Designing an antibody against a Halorubellus DUF7552 protein

The target is a DUF7552 domain-containing protein from Halorubellus: MAATANSSPGSPSLCSLRRRVEALAAPDGAFVVATVDTGIRPVPAAGLRFDSPGAAREAAALTEAYRRALRRYDSRLPRYDVVARRDSCSRR

The starting antibody Fv, with its heavy (H:) and light (L:) chains each numbered sequentially, is: VH: EVQLVESGGGLVQPGGSLRLSCAASGFTFSSYAMHWVRQAPGKGLEWVGALLENGDTDYNSNLKSRFTISRDTSKNTVYLQMNSLRAEDTAVYYCAREYSYGDTRYFDYWGQGTLVTVSS VL: DIQMTQSPSSLSASVGDRVTITCRASESIVYLLSWYQQKPGKAPKLLIYNFNTLQSGVPSRFSGSGSGTDFTLTISSLQPEDFATYYCKQHLIKSLTFGQGTKVEIK

Modelled complex:
């Protein structure tokens, strides 16, 4: 089997999880998804903002699911505990 | 100064074997993943495989059965063992150092390459 | 595996021209893309990582843009030393893949 043609070109779970995170985003939102201890904003939620704590918590859960699936491809991918966090600085 | 120097290339008959070396200097060798990338004459870049920081290896699936990556940390050297060589393995073989932090990864230093020619 | 498709395969341009090279991924790589320059007979050299961040020492005429599946390398004013082949590379999935390359020739 030519894995390149049928290999995860857009594994439905990775694509669908990313799209669900993006669908929750609001450009002017006060909340972000970030790590508990260091404030790192990991993919796929990096650069996205959310306008409610509920949307951000759902995005955090989806981010963990996305990263769990992605670690099948890269075992070095950091295992972050991510949470919804109010970002006290305005985003631009 | 970071330096990567490949060696061990040359002419080999189909079905033969060859071991390439990449001697590294100027950085803490065990802190970086090292990669092999090849380029057939007139063609693009093709990833061959990696030796990760923790000693694990990853390979291009098309090459996995014939190629093995290893290291000697006392010599700051990564190796590419190539077996059952074919004409299509003719290429310049580069080693590259991977910068990795969080989700960010890229090849920040490359060696000059060593030519492998597989010809009867 | 994620396929990376570059366009165009080659182009000819004059010094001072704005040059645009595109790279498309077969699935979203979020922003995990880097650009490399390779001059004839030389090893590749990193230009841009994380799609739009210039490596130290790279001239500001180089820039990157895009997101998800579609990414662009731009040279705002082509210089004679920019005659080279350019490659994109994804690093979302450990089976790393390069685009096929774009050769930039000076008229």
């Amino acid at each position: 089997m030519a894995a390149t043609a049928n290999s995860s070109p857009g594994s439905p779970s990775l694509c669908s999880l990313r799209r669900r995170v993006e669908a929750l985003a609001a450009p002017d939102g006060a909340f972000v998804v970030a790590t508990v201890d260091t404030g790192i904003r990991p993919v796929p939620a990096a650069g996205l903002r959310f306008d409610s704590p509920g949307a951000a918590r759902e995005a955090a859960a989806l981010t963990e699911a996305y990263r769990r699936a992605l670690r099948r491809y890269d075992s070095r991918l950091p295992r972050y505990d991510v949470v919804a966090r109010r970002d006290s600085c305005s985003r631009r | 100064e970071v330096q990567l120097v490949e060696s061990g290339g040359g002419l080999v008959q189909p079905g033969g074997s060859l071991r390439l070396s990449c001697a590294a200097s100027g950085f803490t060798f065990s802190s970086y993943a090292m990669h092999w990338v090849r380029q057939a004459p007139g063609k693009g870049l093709e990833w061959v495989g990696a030796l990760l920081e923790n000693g694990d290896t990853d390979y291009n699936s098309n090459l996995k059965s014939r190629f093995t990556i290893s290291r000697d940390t006392s010599k700051n050297t990564v190796y590419l063992q190539m077996n059952s060589l074919r004409a299509e393995d003719t290429a310049v073989y580069y080693c590259a150092r991977e910068y990795s932090y969080g989700d960010t990864r890229y090849f920040d230093y490359w060696g000059q390459g060593t030519l492998v020619t597989v010809s009867s | 595996d994620i396929q990376m498709t570059q366009s165009p395969s080659s182009l000819s341009a004059s010094v001072g021209d704005r040059v645009t090279i595109t790279c498309r991924a077969s699935e979203s790589i979020v922003y995990l893309l880097s650009w490399y320059q390779q001059k004839p007979g030389k090893a590749p050299k990193l230009l841009i990582y994380n799609f739009n961040t210039l490596q130290s020492g790279v001239p500001s005429r180089f820039s990157g843009s895009g997101s998800g599946t579609d990414f662009t390398l731009t040279i705002s004013s082509l210089q004679p030393e920019d005659f080279a082949t350019y490659y994109c590379k994804q690093h979302l999935i450990k089976s790393l893949t390069f685009g096929q390359g774009t050769k930039v020739e000076i008229k």

All structures and binding effects here are computed rather than measured, and they may be mistaken.

1. Is predicted binding better after swapping Y to V at position L:31, in CDR-L1? Better, yes. The tyrosine packs against V43 and A46 (unprefixed residues are the target's), while valine reaches only V43. The antibody also shifts its pose, and L:I93 loses its contact with Y73. These losses do not explain the gain, though the new pose may contribute. This variant becomes the incumbent, the design to beat.

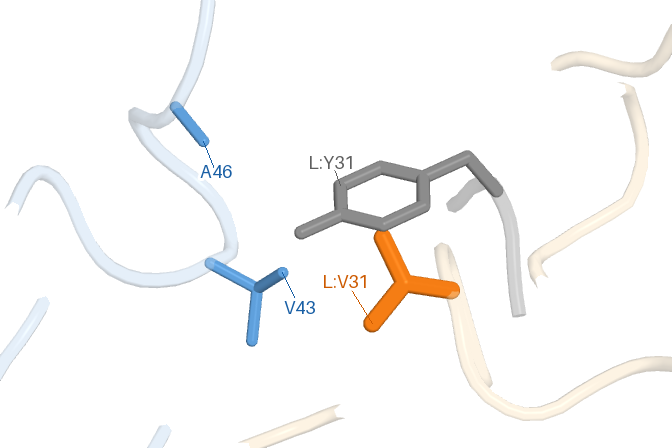
Y to V at L:31 near V43 and A46, with the old side chain gray, the new one orange and target residues blue. Each close-up shows one of several predicted models, with close polar atoms joined by dashes; the description keeps to bonds found in a majority of the models.

2. True or false: swapping E to Q at H:98 and R to Y at H:105, both in CDR-H3, is predicted to favor binding. False; it strongly disfavors it, and the variant has no reliable pose. In the incumbent, H:E98 forms a salt bridge with R76. H:R105 forms one with D74, and also packs against R76 and hydrogen-bonds to its backbone despite their like charges. Neutralizing both probably costs the grip on this charged loop, but the blame cannot be divided.

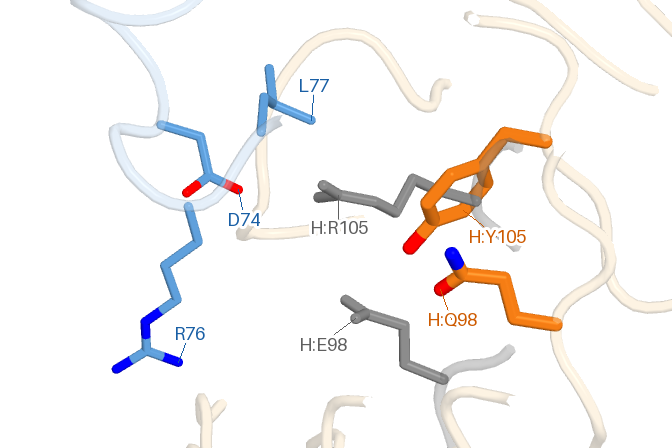
E to Q at H:98 and R to Y at H:105, with D74, R76 and L77.

3. Would L to F at H:52, in CDR-H2, together with E to D at H:98, help or hurt the modelled interaction? Hurt, and badly; no convincing complex emerges. Both original side chains meet R76, the leucine by packing and the glutamate by charge. Aspartate keeps the charge but has a shorter reach, and phenylalanine adds a bulky ring. Either could spoil the fit around R76.

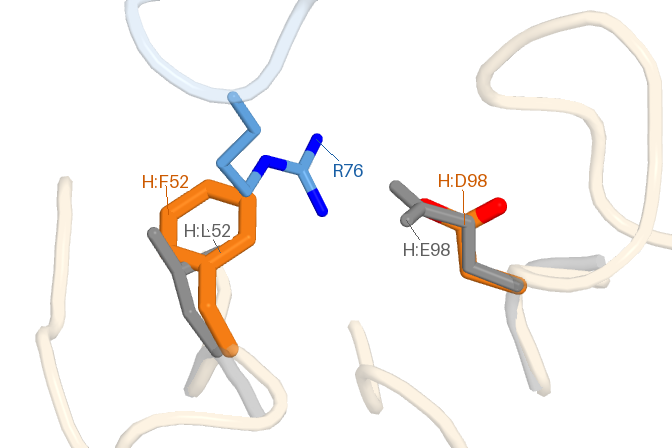
L to F at H:52 and E to D at H:98 beside R76, with the variant laid onto the incumbent's pose.

4. Is the variant with G to P at H:102, in CDR-H3, a stronger or weaker predicted binder than the incumbent? Much weaker, with its placement on the target left uncertain. The glycine only grazes L77, P78 and Y80, so there is little direct contact to lose. More likely, proline's ring restricts a backbone that must bend to position neighbors such as H:D103 and H:R105.

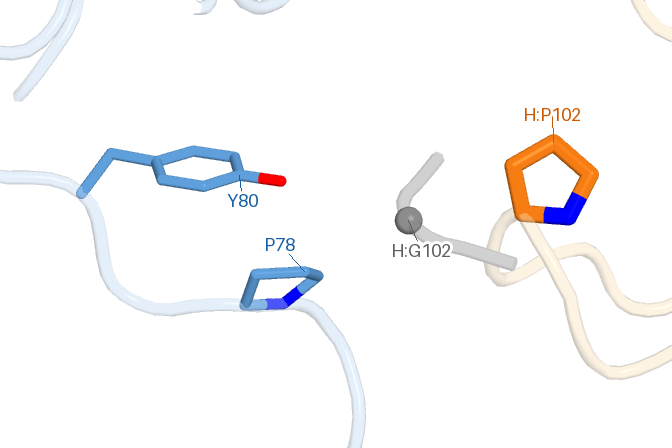
G to P at H:102 near P78 and Y80, with the variant laid onto the incumbent's pose.

5. Is predicted binding preserved with L to I at H:52 and L to P at L:32? Preserved and improved. Isoleucine packs against R76 just as leucine does. In CDR-L1, the leucine rests on L77, whereas proline makes no consistent contact in this model. Proline might hold that loop in a useful shape, but the contacts show no clear cause and neither swap is tested alone. Both join the incumbent.

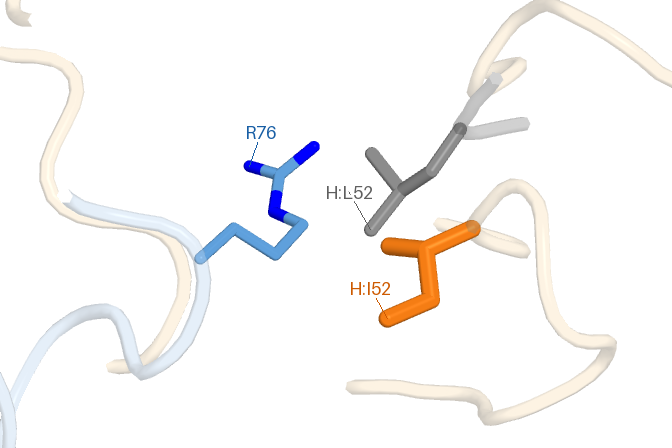
L to I at H:52, beside R76.

6. Is E to T at L:27, in CDR-L1, harmful or helpful to the modelled complex? Neither; it is roughly neutral. The glutamate packs against L14 and hydrogen-bonds to its backbone. The shorter threonine merely brushes L14 and C15, and L:S28 also loses its packing on L14. These contacts seem dispensable, and the incumbent keeps its glutamate.

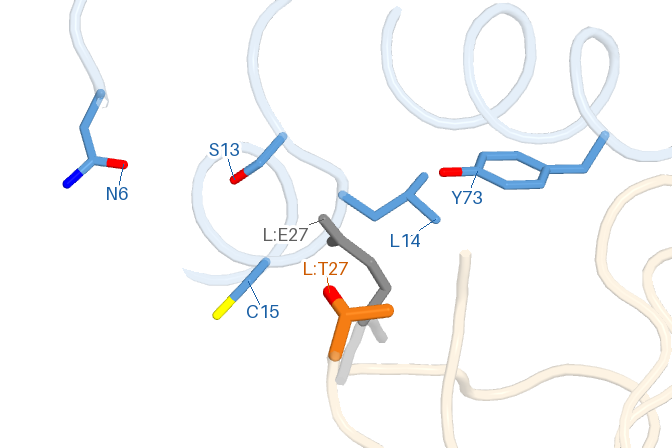
E to T at L:27, with N6, S13, L14, C15 and Y73.

7. Is predicted binding better after V to F at L:31 and H to N at L:91, in CDR-L3? Yes, it is. Where valine packs on V43, phenylalanine packs on L70 and L77, a greasy pair well suited to an aromatic ring. Asparagine, like histidine, only skims D74. The backbone hydrogen bond to Y66 passes from L:S28 to L:V30, while L:I2 loses Y73 and L:S28 loses L14. The ring is a plausible source of the gain, although this step cannot separate the swaps. Both are carried forward.

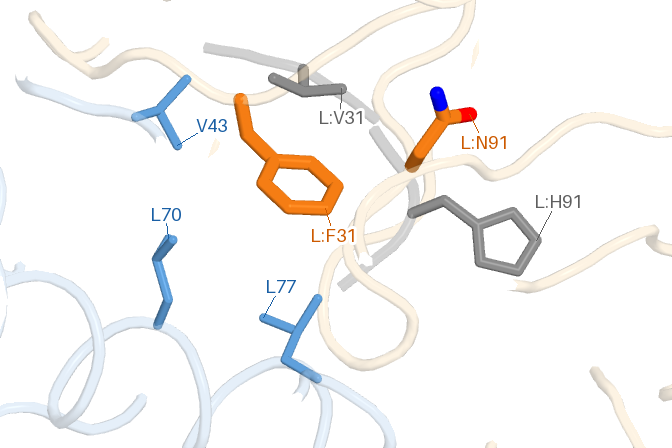
V to F at L:31 and H to N at L:91, with V43, L70 and L77.

8. True or false: D to S at H:103, with E to Q at L:27, should favor binding in the model. False; it disfavors binding heavily, leaving no dependable pose. H:D103 forms a salt bridge with R67, on a target helix, which neutral serine cannot replace. L:E27 has no stable contact in this incumbent and tolerated losing its charge in step 6. Suspicion therefore falls mainly on H:103, without proof.

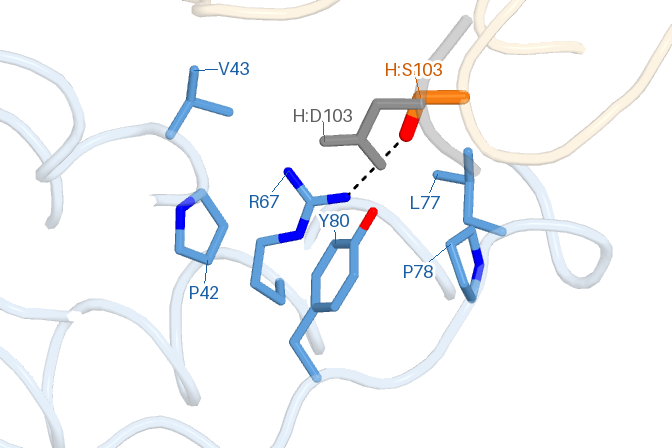
D to S at H:103, with V43, R67 and nearby target residues.

9. Would G to T at H:102 and I to L at L:29 help or hurt the predicted interaction? Hurt. Threonine, like glycine, makes only glancing contact, now with I40, P78 and Y80. In CDR-L1, isoleucine's packing on L14 gives way to a backbone hydrogen bond with R18. L:V30 also bonds to R18 and H:D103 gains contact with V43, but L:V30 loses V43 and Y66, and L:L92 loses L70. The new contacts apparently fail to repay the lost ones, and either swap could be responsible.

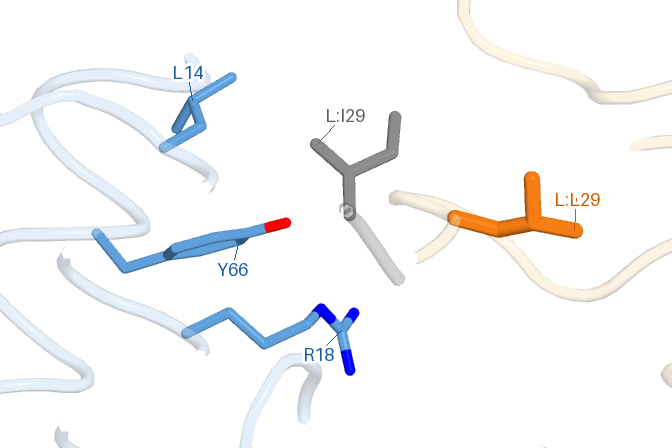
I to L at L:29, with L14, R18 and Y66.

10. With R to Y at H:105 and L to V at L:92, is the antibody expected to be a stronger or weaker binder? Far weaker, and no trustworthy pose is found. Tyrosine cannot reproduce the salt bridge from H:R105 to D74. In CDR-L3, L:L92 packs against L70 and Y73, which the shorter valine may struggle to reach. The arginine is lost here as in step 2, but again in company.

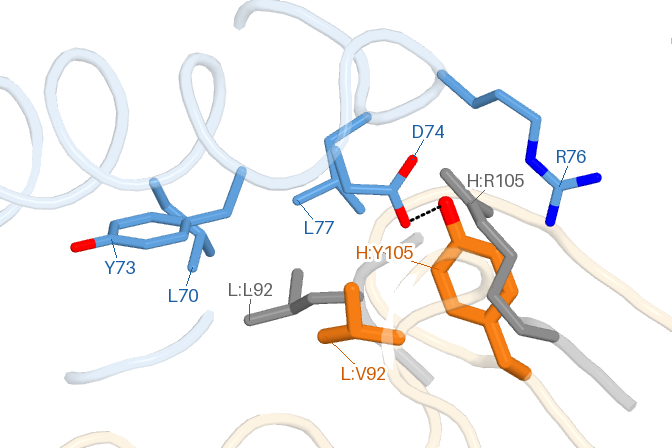
R to Y at H:105 and L to V at L:92, with L70, Y73, D74 and R76.

11. Is modelled binding preserved after I to E at L:29? No, it is reduced. Isoleucine packs only on L14, while glutamate touches L14, C15, R18 and Y66 and forms a salt bridge with R18. Yet L:V30 loses both its packing on V43 and its backbone bond to Y66, as in step 9. Isoleucine may matter by shaping CDR-L1 for its neighbor, and a charge in this partly greasy site carries a cost for shedding water. More contacts need not mean a better design.

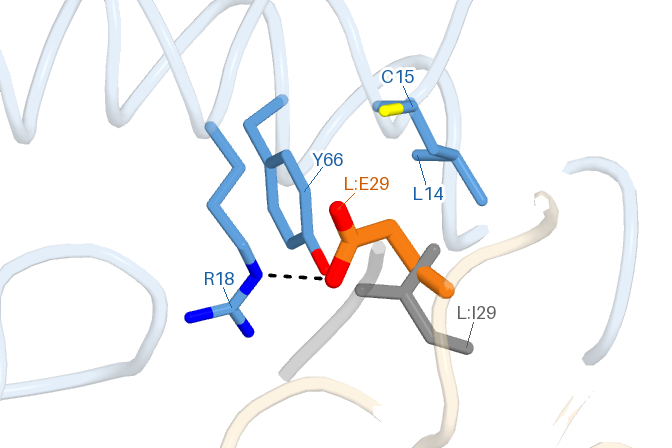
I to E at L:29, with L14, C15, R18 and Y66.

12. Are R to H at H:105 and L to E at L:92 harmful or helpful to the predicted complex? Very harmful; the variant cannot be placed with confidence. Histidine is shorter than arginine and mostly uncharged at neutral pH, making it a poor partner for D74. Glutamate brings a charge to where leucine packs on L70 and Y73. Either mismatch might be enough.

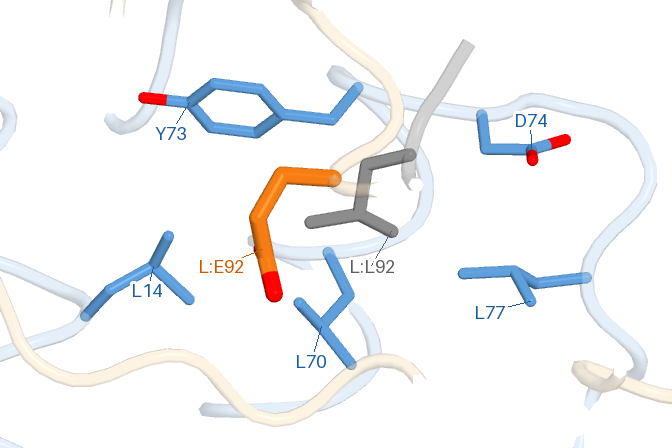
L to E at L:92 near L70, Y73 and D74, with the variant laid onto the incumbent's pose.

13. Is computed binding better after R to L at H:105 alone? No, it is far worse, again without a credible pose. Leucine could in principle pack against R76 and would remove the repulsion between the arginines, but it cannot pair with D74. This isolated swap shows that H:R105 matters in its own right, probably through that salt bridge. Its loss may also account for steps 2, 10 and 12, so those say little about the accompanying swaps.

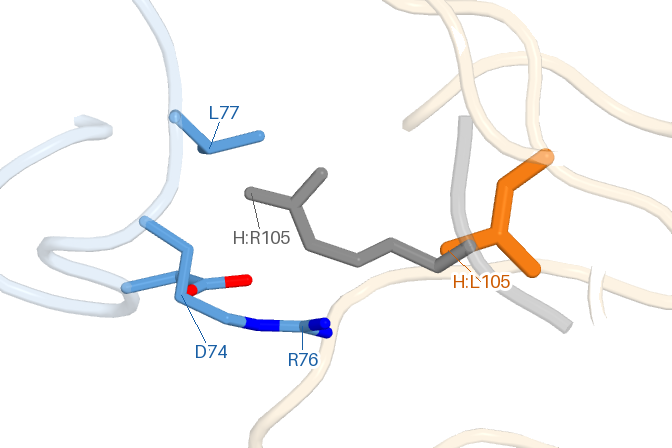
R to L at H:105, with D74, R76 and L77.

14. True or false: I to L at L:29, with L to I at L:92, would favor binding in the prediction. False; it would disfavor it. At L:92, isoleucine keeps the packing on L70 and Y73. At L:29, leucine loses L14 and finds no lasting substitute. That points tentatively to L:29, in keeping with steps 9 and 11: even an isomer may not fit when its branch sits elsewhere.

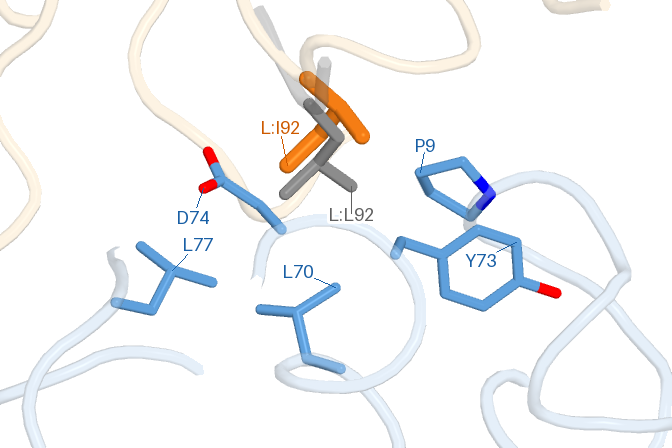
L to I at L:92, with L70, Y73, D74 and L77.

15. Would E to V at L:27 help or hurt the modelled interaction? Neither, really. The glutamate has no persistent contact in the incumbent, and valine only brushes C15. As in step 6, this position seems to lie at the edge of the interface, where side-chain chemistry counts for little. The incumbent stands.

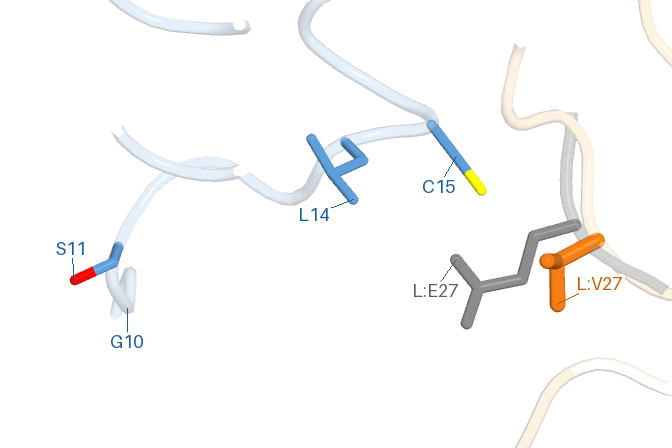
E to V at L:27, with G10, S11, L14 and C15.

The best design is the incumbent from step 7, predicted to bind far better than the start and with a confidently modelled interface. It carries L to I at H:52, Y to F at L:31 (by way of V), L to P at L:32 and H to N at L:91.

Its sequence is: VH: EVQLVESGGGLVQPGGSLRLSCAASGFTFSSYAMHWVRQAPGKGLEWVGALIENGDTDYNSNLKSRFTISRDTSKNTVYLQMNSLRAEDTAVYYCAREYSYGDTRYFDYWGQGTLVTVSS VL: DIQMTQSPSSLSASVGDRVTITCRASESIVFPLSWYQQKPGKAPKLLIYNFNTLQSGVPSRFSGSGSGTDFTLTISSLQPEDFATYYCKQNLIKSLTFGQGTKVEIK

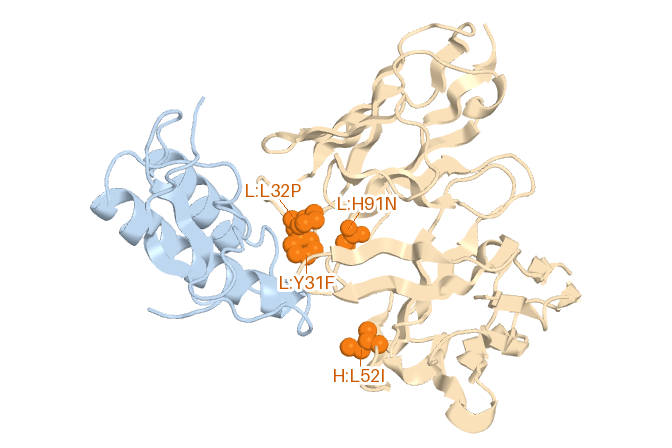
The final complex, with the target pale blue, the antibody pale orange and side chains that differ from the start as orange spheres.

What does this target want? From the heavy chain, the predictions favor complementary charges: H:R105 for D74, H:E98 and H:E53 for R76, and H:D103 for R67, with aliphatic H:I52 packed against R76. The evidence is firmest for H:R105. H:E98 and H:D103 are changed only alongside other swaps, and H:E53 is never varied. Flexible glycine is the favored residue at H:102.

From the light chain, they favor hydrophobic packing: L:I29 on L14, L:V30 on R18, V43 and P44, L:F31 on L70 and L77, and L:L92 on L70 and Y73. In the final model L:P32 also rests on V43, and backbone hydrogen bonds link L:V30 to Y66, L:K94 to Y73 and framework L:G68 to R18. Position L:27 tolerates threonine or valine without gain. The predictions argue against neutralizing the CDR-H3 charges, putting proline at H:102, or giving up isoleucine at L:29, even for a new salt bridge.